Designing a minibinder for sarcosine oxidase subunit gamma

The starting design is an 84-residue minibinder that lays two helices against the gamma subunit of sarcosine oxidase from Alphaproteobacteria. Nothing here has been tested in a laboratory: all structures and effects on binding are computed.

Target sequence: MATSKKSLNKQIIRRSFDISVERAARLASFSIAPPFEFNSEIADRAEKLAHDDLIVFAISARRLFDATGLTALSRSSRVIELRPQMNQWHLALEHRKEIPLRDILNMVVHSDLLEIATHELHVLTLAGLHVPSDVSIRQIAEGDFRRTPPILLLRSDKMAFRFIRLSQMIDCFGNCLDEIVGRCSDMGIELEVSSDNEWPVV

Starting binder: MSKDEKEDYEYYRDQLEIFQKMFKELEEKEPNNKELYLKLYGPVNYVVEDMAFSVPELAKNFPEAKKIFEELQELKKKIEKRLQ

Computed backbone of the complex, before any changes:
Amino acid sequence: MATSKKSLNKQIIRRSFDISVERAARLASFSIAPPFEFNSEIADRAEKLAHDDLIVFAISARRLFDATGLTALSRSSRVIELRPQMNQWHLALEHRKEIPLRDILNMVVHSDLLEIATHELHVLTLAGLHVPSDVSIRQIAEGDFRRTPPILLLRSDKMAFRFIRLSQMIDCFGNCLDEIVGRCSDMGIELEVSSDNEWPVV
Amino acid sequence: MSKDEKEDYEYYRDQLEIFQKMFKELEEKEPNNKELYLKLYGPVNYVVEDMAFSVPELAKNFPEAKKIFEELQELKKKIEKRLQ
Repeated sequence: MATSKKSLNKQIIRRSFDISVERAARLASFSIAPPFEFNSEIADRAEKLAHDDLIVFAISARRLFDATGLTALSRSSRVIELRPQMNQWHLALEHRKEIPLRDILNMVVHSDLLEIATHELHVLTLAGLHVPSDVSIRQIAEGDFRRTPPILLLRSDKMAFRFIRLSQMIDCFGNCLDEIVGRCSDMGIELEVSSDNEWPVV
Repeated sequence: MSKDEKEDYEYYRDQLEIFQKMFKELEEKEPNNKELYLKLYGPVNYVVEDMAFSVPELAKNFPEAKKIFEELQELKKKIEKRLQ
């Protein structure tokens, strides 16, 4: 009984770790080099894949923190929330406050709106999505707008939009990995950590 | 009083002032430029929606928050009228 339950728990942890790290790696690659230079069909598919990877990542990462008893770590690990700041027709995303990684993961899983934005004006257009203004914005957004590092736009039924830099969320999760691996070692769980002994010497 | 509430209050106050100046400039210089009203509308609408979640609690320590919210809502309506 207890041995069988421990074996299932170990399997859940291994799977959740593998999935979380795999999807985080794919999201990290997307966040550094979104494939905008390619044919639009390829680029659109890459955005859809990133969206799917984000959802799977959030589900598996939540399970990983919970199954390893590190839910508190996911709450104390923080990510900068951004918000729009307008000044003389110049719009930027600026630091608002820090929010728990756990809250971001929860919003991804439970959101009413989940988008990954890669253009400056697209970020602002998506911020207005629940208002009935519409067609002209898309045509304007496809003009001479500059790319931005990918921004997550998240909304739940209890809060307006939250803006999170994708790379910072992934980095925040990455900073949790040493403690997760250490906890798994304490639990007698051997993880398949590729390149553990083969990281490049710099 | 939380530090986050003070920072939020100052953000709403300052953005309202900026939005009002921008809207006045549009009315004076480009009153029929729907593209510019639309570019202003997104940020204004974001601030209205964000503030709606916080104004009841915020007004306990920052009474002027109610007036700021009302002015943001009025500005949003004025912009919507220009977009019709």

On helix 1, binder D8 forms salt bridges with target R83 and R96, while Y11 and Q15 hydrogen-bond to the target backbone at P84 and M86. Hydrophobic side chains from both helices gather around target M86 and W89. On helix 2, binder Y46 rests against target R83, P84, F161 and F163, D50 pairs with target R96, and F53 covers the target's K158–A160 loop.

Each step makes mutations in the binder's parent sequence, the best design so far, and is judged against it.

Problem: Is D50Y+F53L predicted to improve binding, or is it a liability?

Solution: It's a predicted liability. Binder Y50 hydrogen-bonds to target R96 and R162 but cannot keep the salt bridge, and the smaller L53 no longer reaches target K158. Either loss could matter.

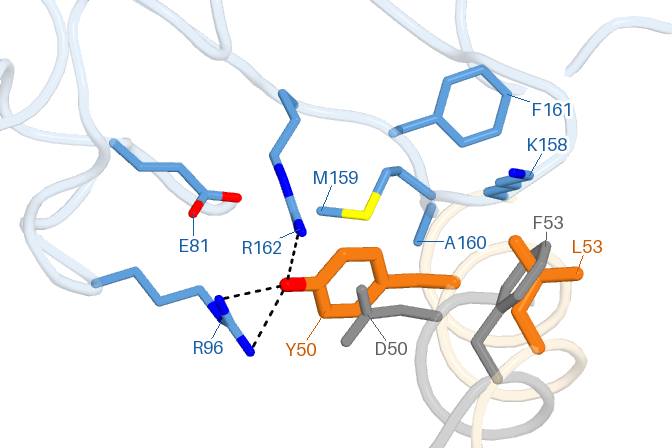
D50Y+F53L near target R96, K158 and R162, with old side chains gray, new ones orange and target residues blue. Throughout, dashed lines are the polar contacts of just the one model drawn; the description keeps to bonds found in a majority of the models.

Problem: Pick the word for the D50Y variant's predicted binding: stronger or weaker?

Solution: Weaker. The tyrosine lies against target A160 and R162, and new contacts elsewhere do not compensate. A neutral ring probably suits these arginines less well than a carboxylate.

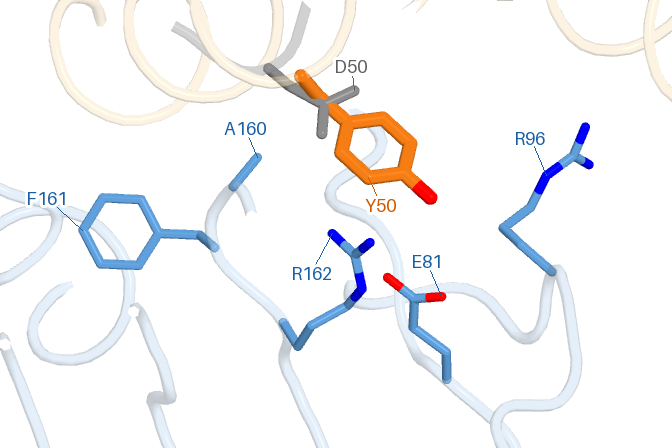
D50Y beside target R96, A160 and R162.

Problem: State how G42R+Y46E alters the modelled interaction with the target.

Solution: It is greatly diminished, and no reliable binding position emerges. Glutamate replaces a ring nestled among target P84, F161 and F163, while arginine adds bulk near target L124. Putting charges against these nonpolar residues may be the trouble.

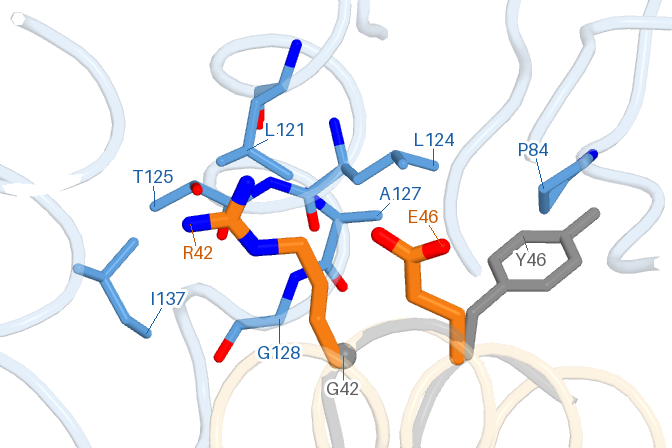
G42R+Y46E laid onto the parent's pose, near target P84, L124 and G128.

Problem: Is I18N likely to make the binder stickier toward the target?

Solution: No, likely unchanged. Asparagine trades packing against target M86 for hydrogen bonds to its backbone and to target N87. The binder shifts, gaining some contacts and losing others.

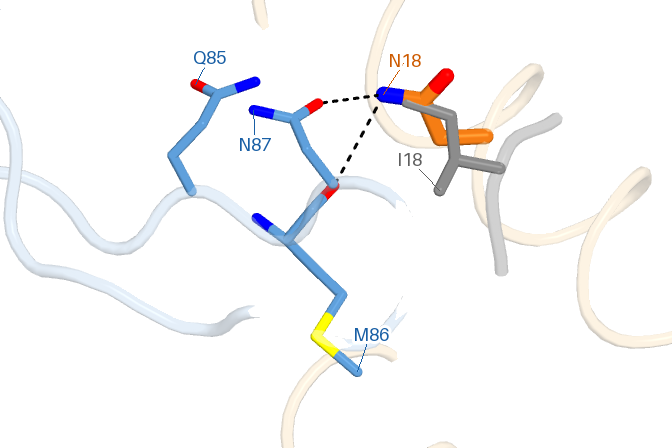
I18N beside target Q85, M86 and N87.

Problem: Should we expect I18V+F53Y to improve binding, or to be a liability?

Solution: Neither; it's predicted to be neutral. Both mutations are conservative: valine still touches target M86, and tyrosine covers the same loop as phenylalanine.

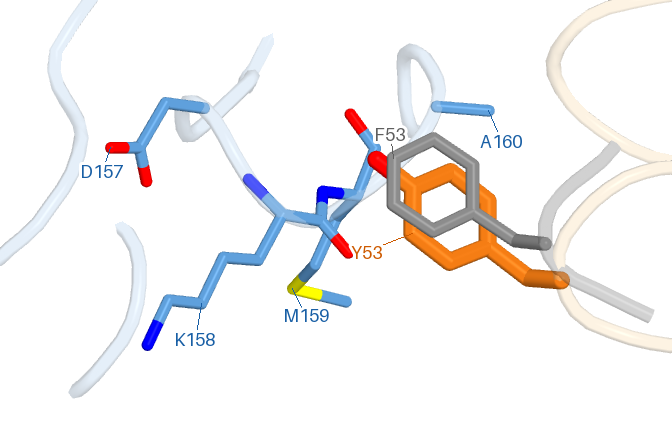
F53Y beside target K158, M159 and A160.

Problem: Is the D8I+Q15H+F53H variant's computed binding stronger or weaker?

Solution: Much weaker, with no trustworthy placement. Isoleucine cannot form binder D8's salt bridges, and histidine may not reproduce Q15's hydrogen bond to target M86 or F53's loop packing. Their shares of the damage are unknown.

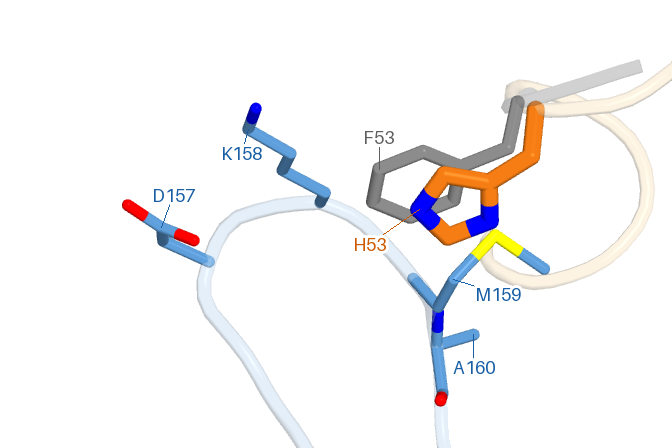
F53H laid onto the parent's pose, beside target K158, M159 and A160.

Problem: How does D8K+Y11Q alter the predicted interaction?

Solution: It is sharply diminished, and the binder's position becomes uncertain. Lysine brings positive charge toward target R83 and R96, while glutamine removes the ring that rests on R83. Repulsion and lost packing are both plausible causes.

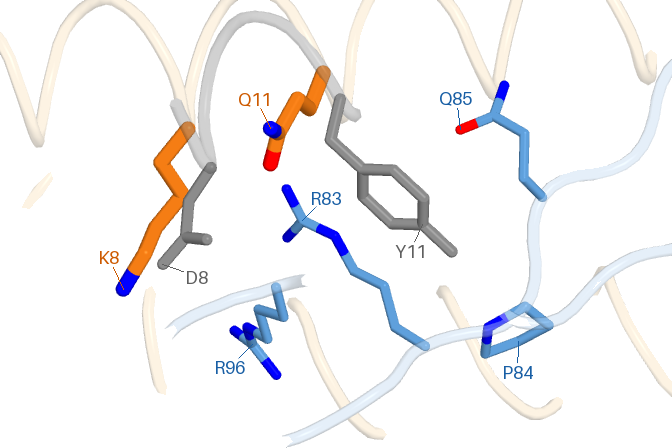
D8K+Y11Q laid onto the parent's pose, near target R83, P84 and R96.

Problem: Is D50Q likely to make the binder stickier?

Solution: No, likely less sticky. Glutamine hydrogen-bonds to the backbone of target F161 but gives up the salt bridge to target R96. Two dissimilar neutral replacements now suggest that the negative charge matters here.

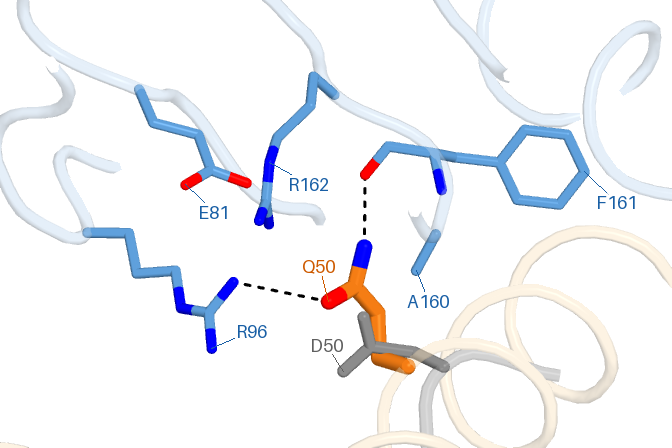
D50Q beside target R96, A160 and F161.

Problem: Does F53L improve modelled binding, or is it a liability?

Solution: Neither; it's neutral. Leucine only grazes target A160, so the ring's loop contacts seem dispensable. This points to D50Y as the costly mutation in the first step.

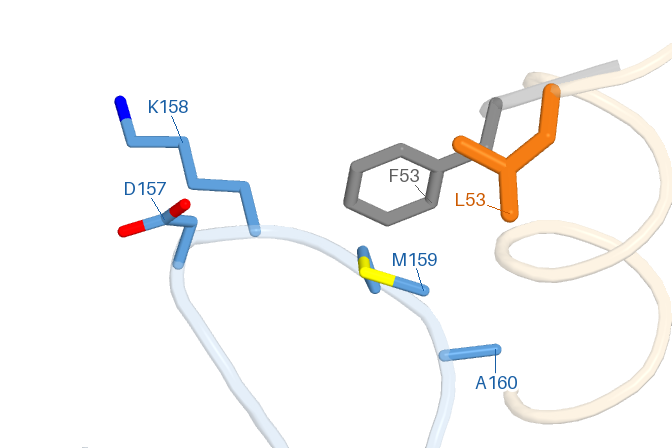
F53L near target K158, M159 and A160.

Problem: Choose a word for Y11N+P43I+E49T's predicted binding: stronger or weaker?

Solution: Weaker, by a wide margin, and no dependable complex forms. The mutations remove the ring on target R83, replace the compact proline against target M86 and L91, and shorten a side chain skimming target A160. No single culprit can be identified.

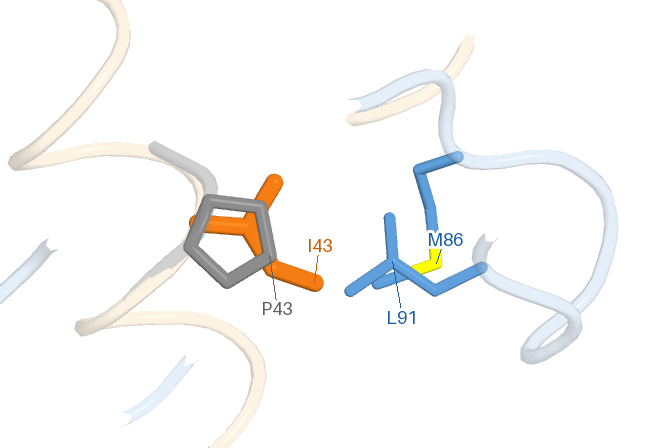
P43I laid onto the parent's pose, beside target M86 and L91.

Problem: State how E25Q+L40R changes the computed interaction.

Solution: It is greatly diminished. Binder position 25 loses only a faint contact, but R40 abandons leucine's packing on target W89, and binder M22, L26 and L36 lose hydrophobic contacts too. The arginine probably disrupts this cluster, though it is not tested alone.

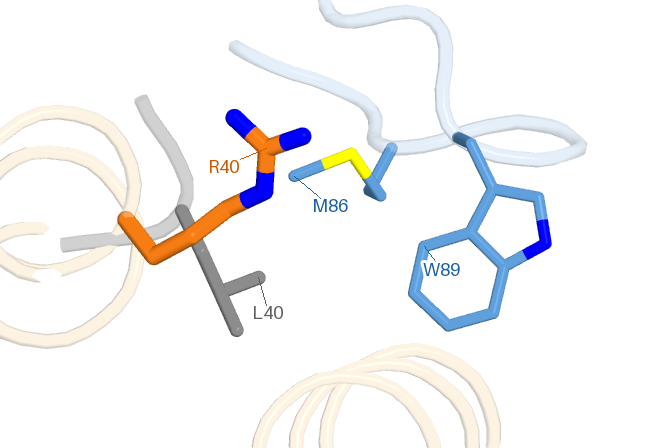
L40R near target M86 and W89.

Problem: Is L26I+L38K likely to make the binder stickier?

Solution: No, likely about the same. Isoleucine keeps leucine's contact with target W89, and position 38 stays peripheral, brushing target V131 instead of I137 as the binder shifts.

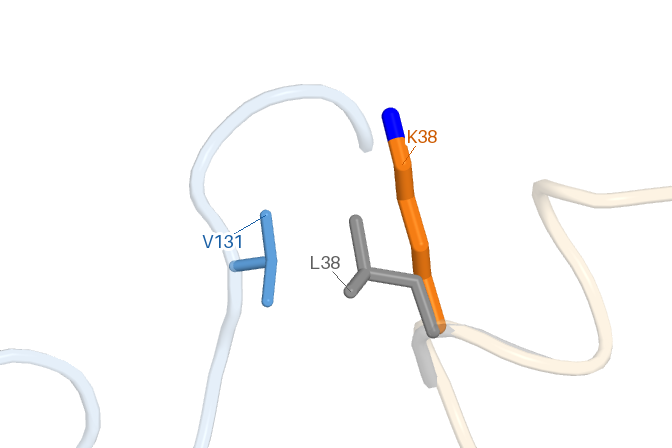
L38K near target V131, with the old binder laid onto the new pose.

Problem: Is D8E+N45E+F53Q expected to improve binding, or is it a liability?

Solution: Neither; the prediction is neutral. Binder E8 preserves the salt bridges to target R83 and R96, suggesting either acid can serve. Binder E45 only skims the target, and Q53 retains just M159 of its loop partners.

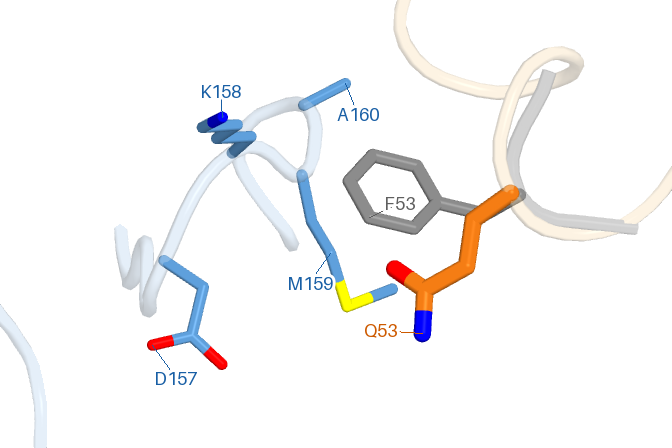
F53Q beside target K158, M159 and A160.

Problem: Is the Y46W variant's modelled binding stronger or weaker?

Solution: Stronger. As the binder shifts, tryptophan keeps target P84 and F163, leaves R83, reaches L129 and A160, and hydrogen-bonds to the F161 backbone. The larger ring seems to fill this mostly nonpolar site better. Y46W enters the parent sequence.

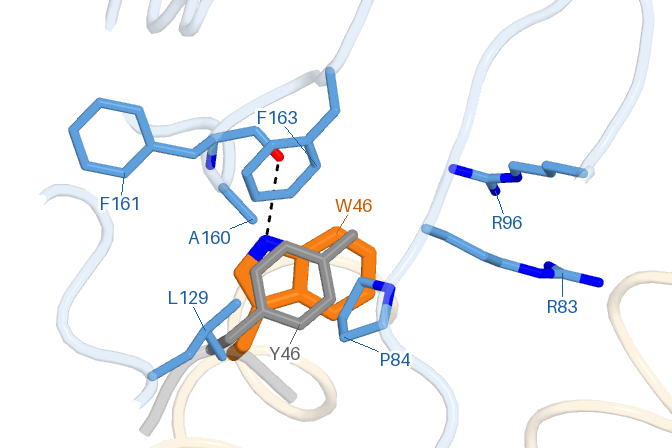
Y46W among target P84, L129, A160, F161 and F163.

Problem: How does I18N+L38K alter the predicted interaction?

Solution: It is enhanced, and both mutations are carried forward. Binder N18 again swaps packing on target M86 for a backbone hydrogen bond, and K38 newly brushes target V131. Helix 1 gains contacts with target R78, R83 and H95, although binder D50 parts from target R96. Both mutations appeared in neutral steps earlier, so the gain may depend on their pairing or on binder W46.

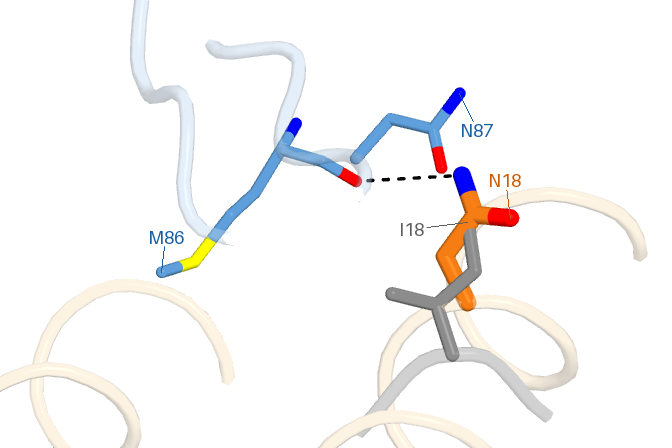
I18N beside target M86 and N87.

Problem: Is K39H+F53Y likely to make the binder stickier?

Solution: No, likely unchanged. Where lysine touched only target W89, histidine also meets M86, L91, V131 and P132, and hydrogen-bonds to the W89 and H130 backbones. Position 53 stays on target M159. Binder F19 and L40 lose their packing, which may offset the gains.

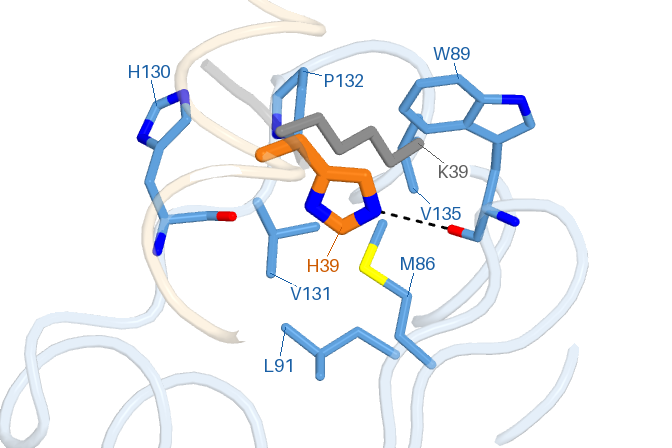
K39H among target M86, W89, L91, H130, V131 and P132.

Problem: Is E25Y+K39H+F53Y predicted to improve binding, or is it a liability?

Solution: It improves predicted binding, and all three are kept. Binder H39 and Y53 sit as in the previous step, while Y25 replaces glutamate's hydrogen bond to target W89 with ring packing. E25Y is the only difference from that neutral variant, so it appears to tip the balance, though it may need the other mutations.

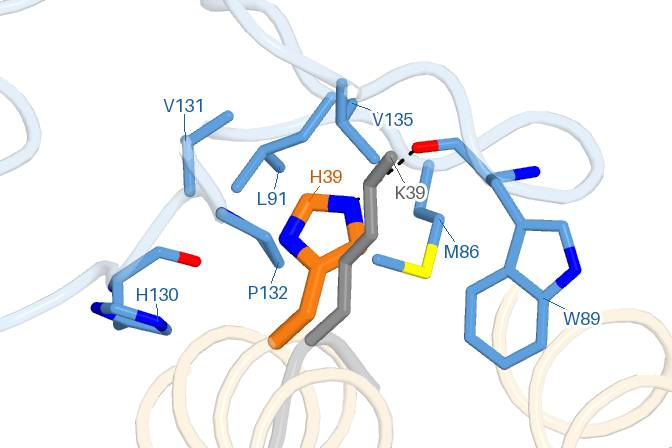
K39H beside target W89, L91 and the H130–P132 loop.

The best design is therefore I18N+E25Y+L38K+K39H+Y46W+F53Y. It is predicted to bind far better than the start, with a confidently modelled interface.

Final binder: MSKDEKEDYEYYRDQLENFQKMFKYLEEKEPNNKELYKHLYGPVNWVVEDMAYSVPELAKNFPEAKKIFEELQELKKKIEKRLQ

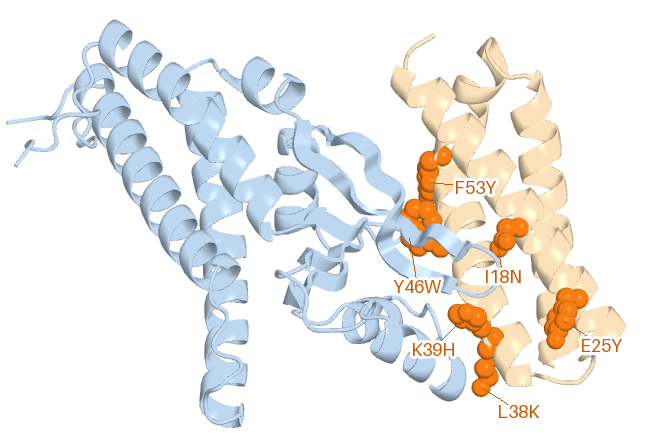
The final complex, with the target pale blue, the binder pale orange and mutated side chains as orange spheres.

What does this target want? The predictions favor acids at binder positions 8 and 50, facing a basic patch where the final partners are target R83, K97 and R162. They favor tryptophan at 46, against target P84 and F163, and a hydrophobic collar around target W89 from binder M22, Y25, L26 and L36, with H39 alongside. Binder Y11, Q15 and N18 supply hydrogen bonds along the target backbone from P84 to Q88. Position 53 tolerates varied side chains.

The predictions disfavor neutral replacements for binder D50. On the less certain evidence of combined mutations, they also argue against removing the acid at 8 or the ring at 11, and against placing charges at 40, 42 or 46.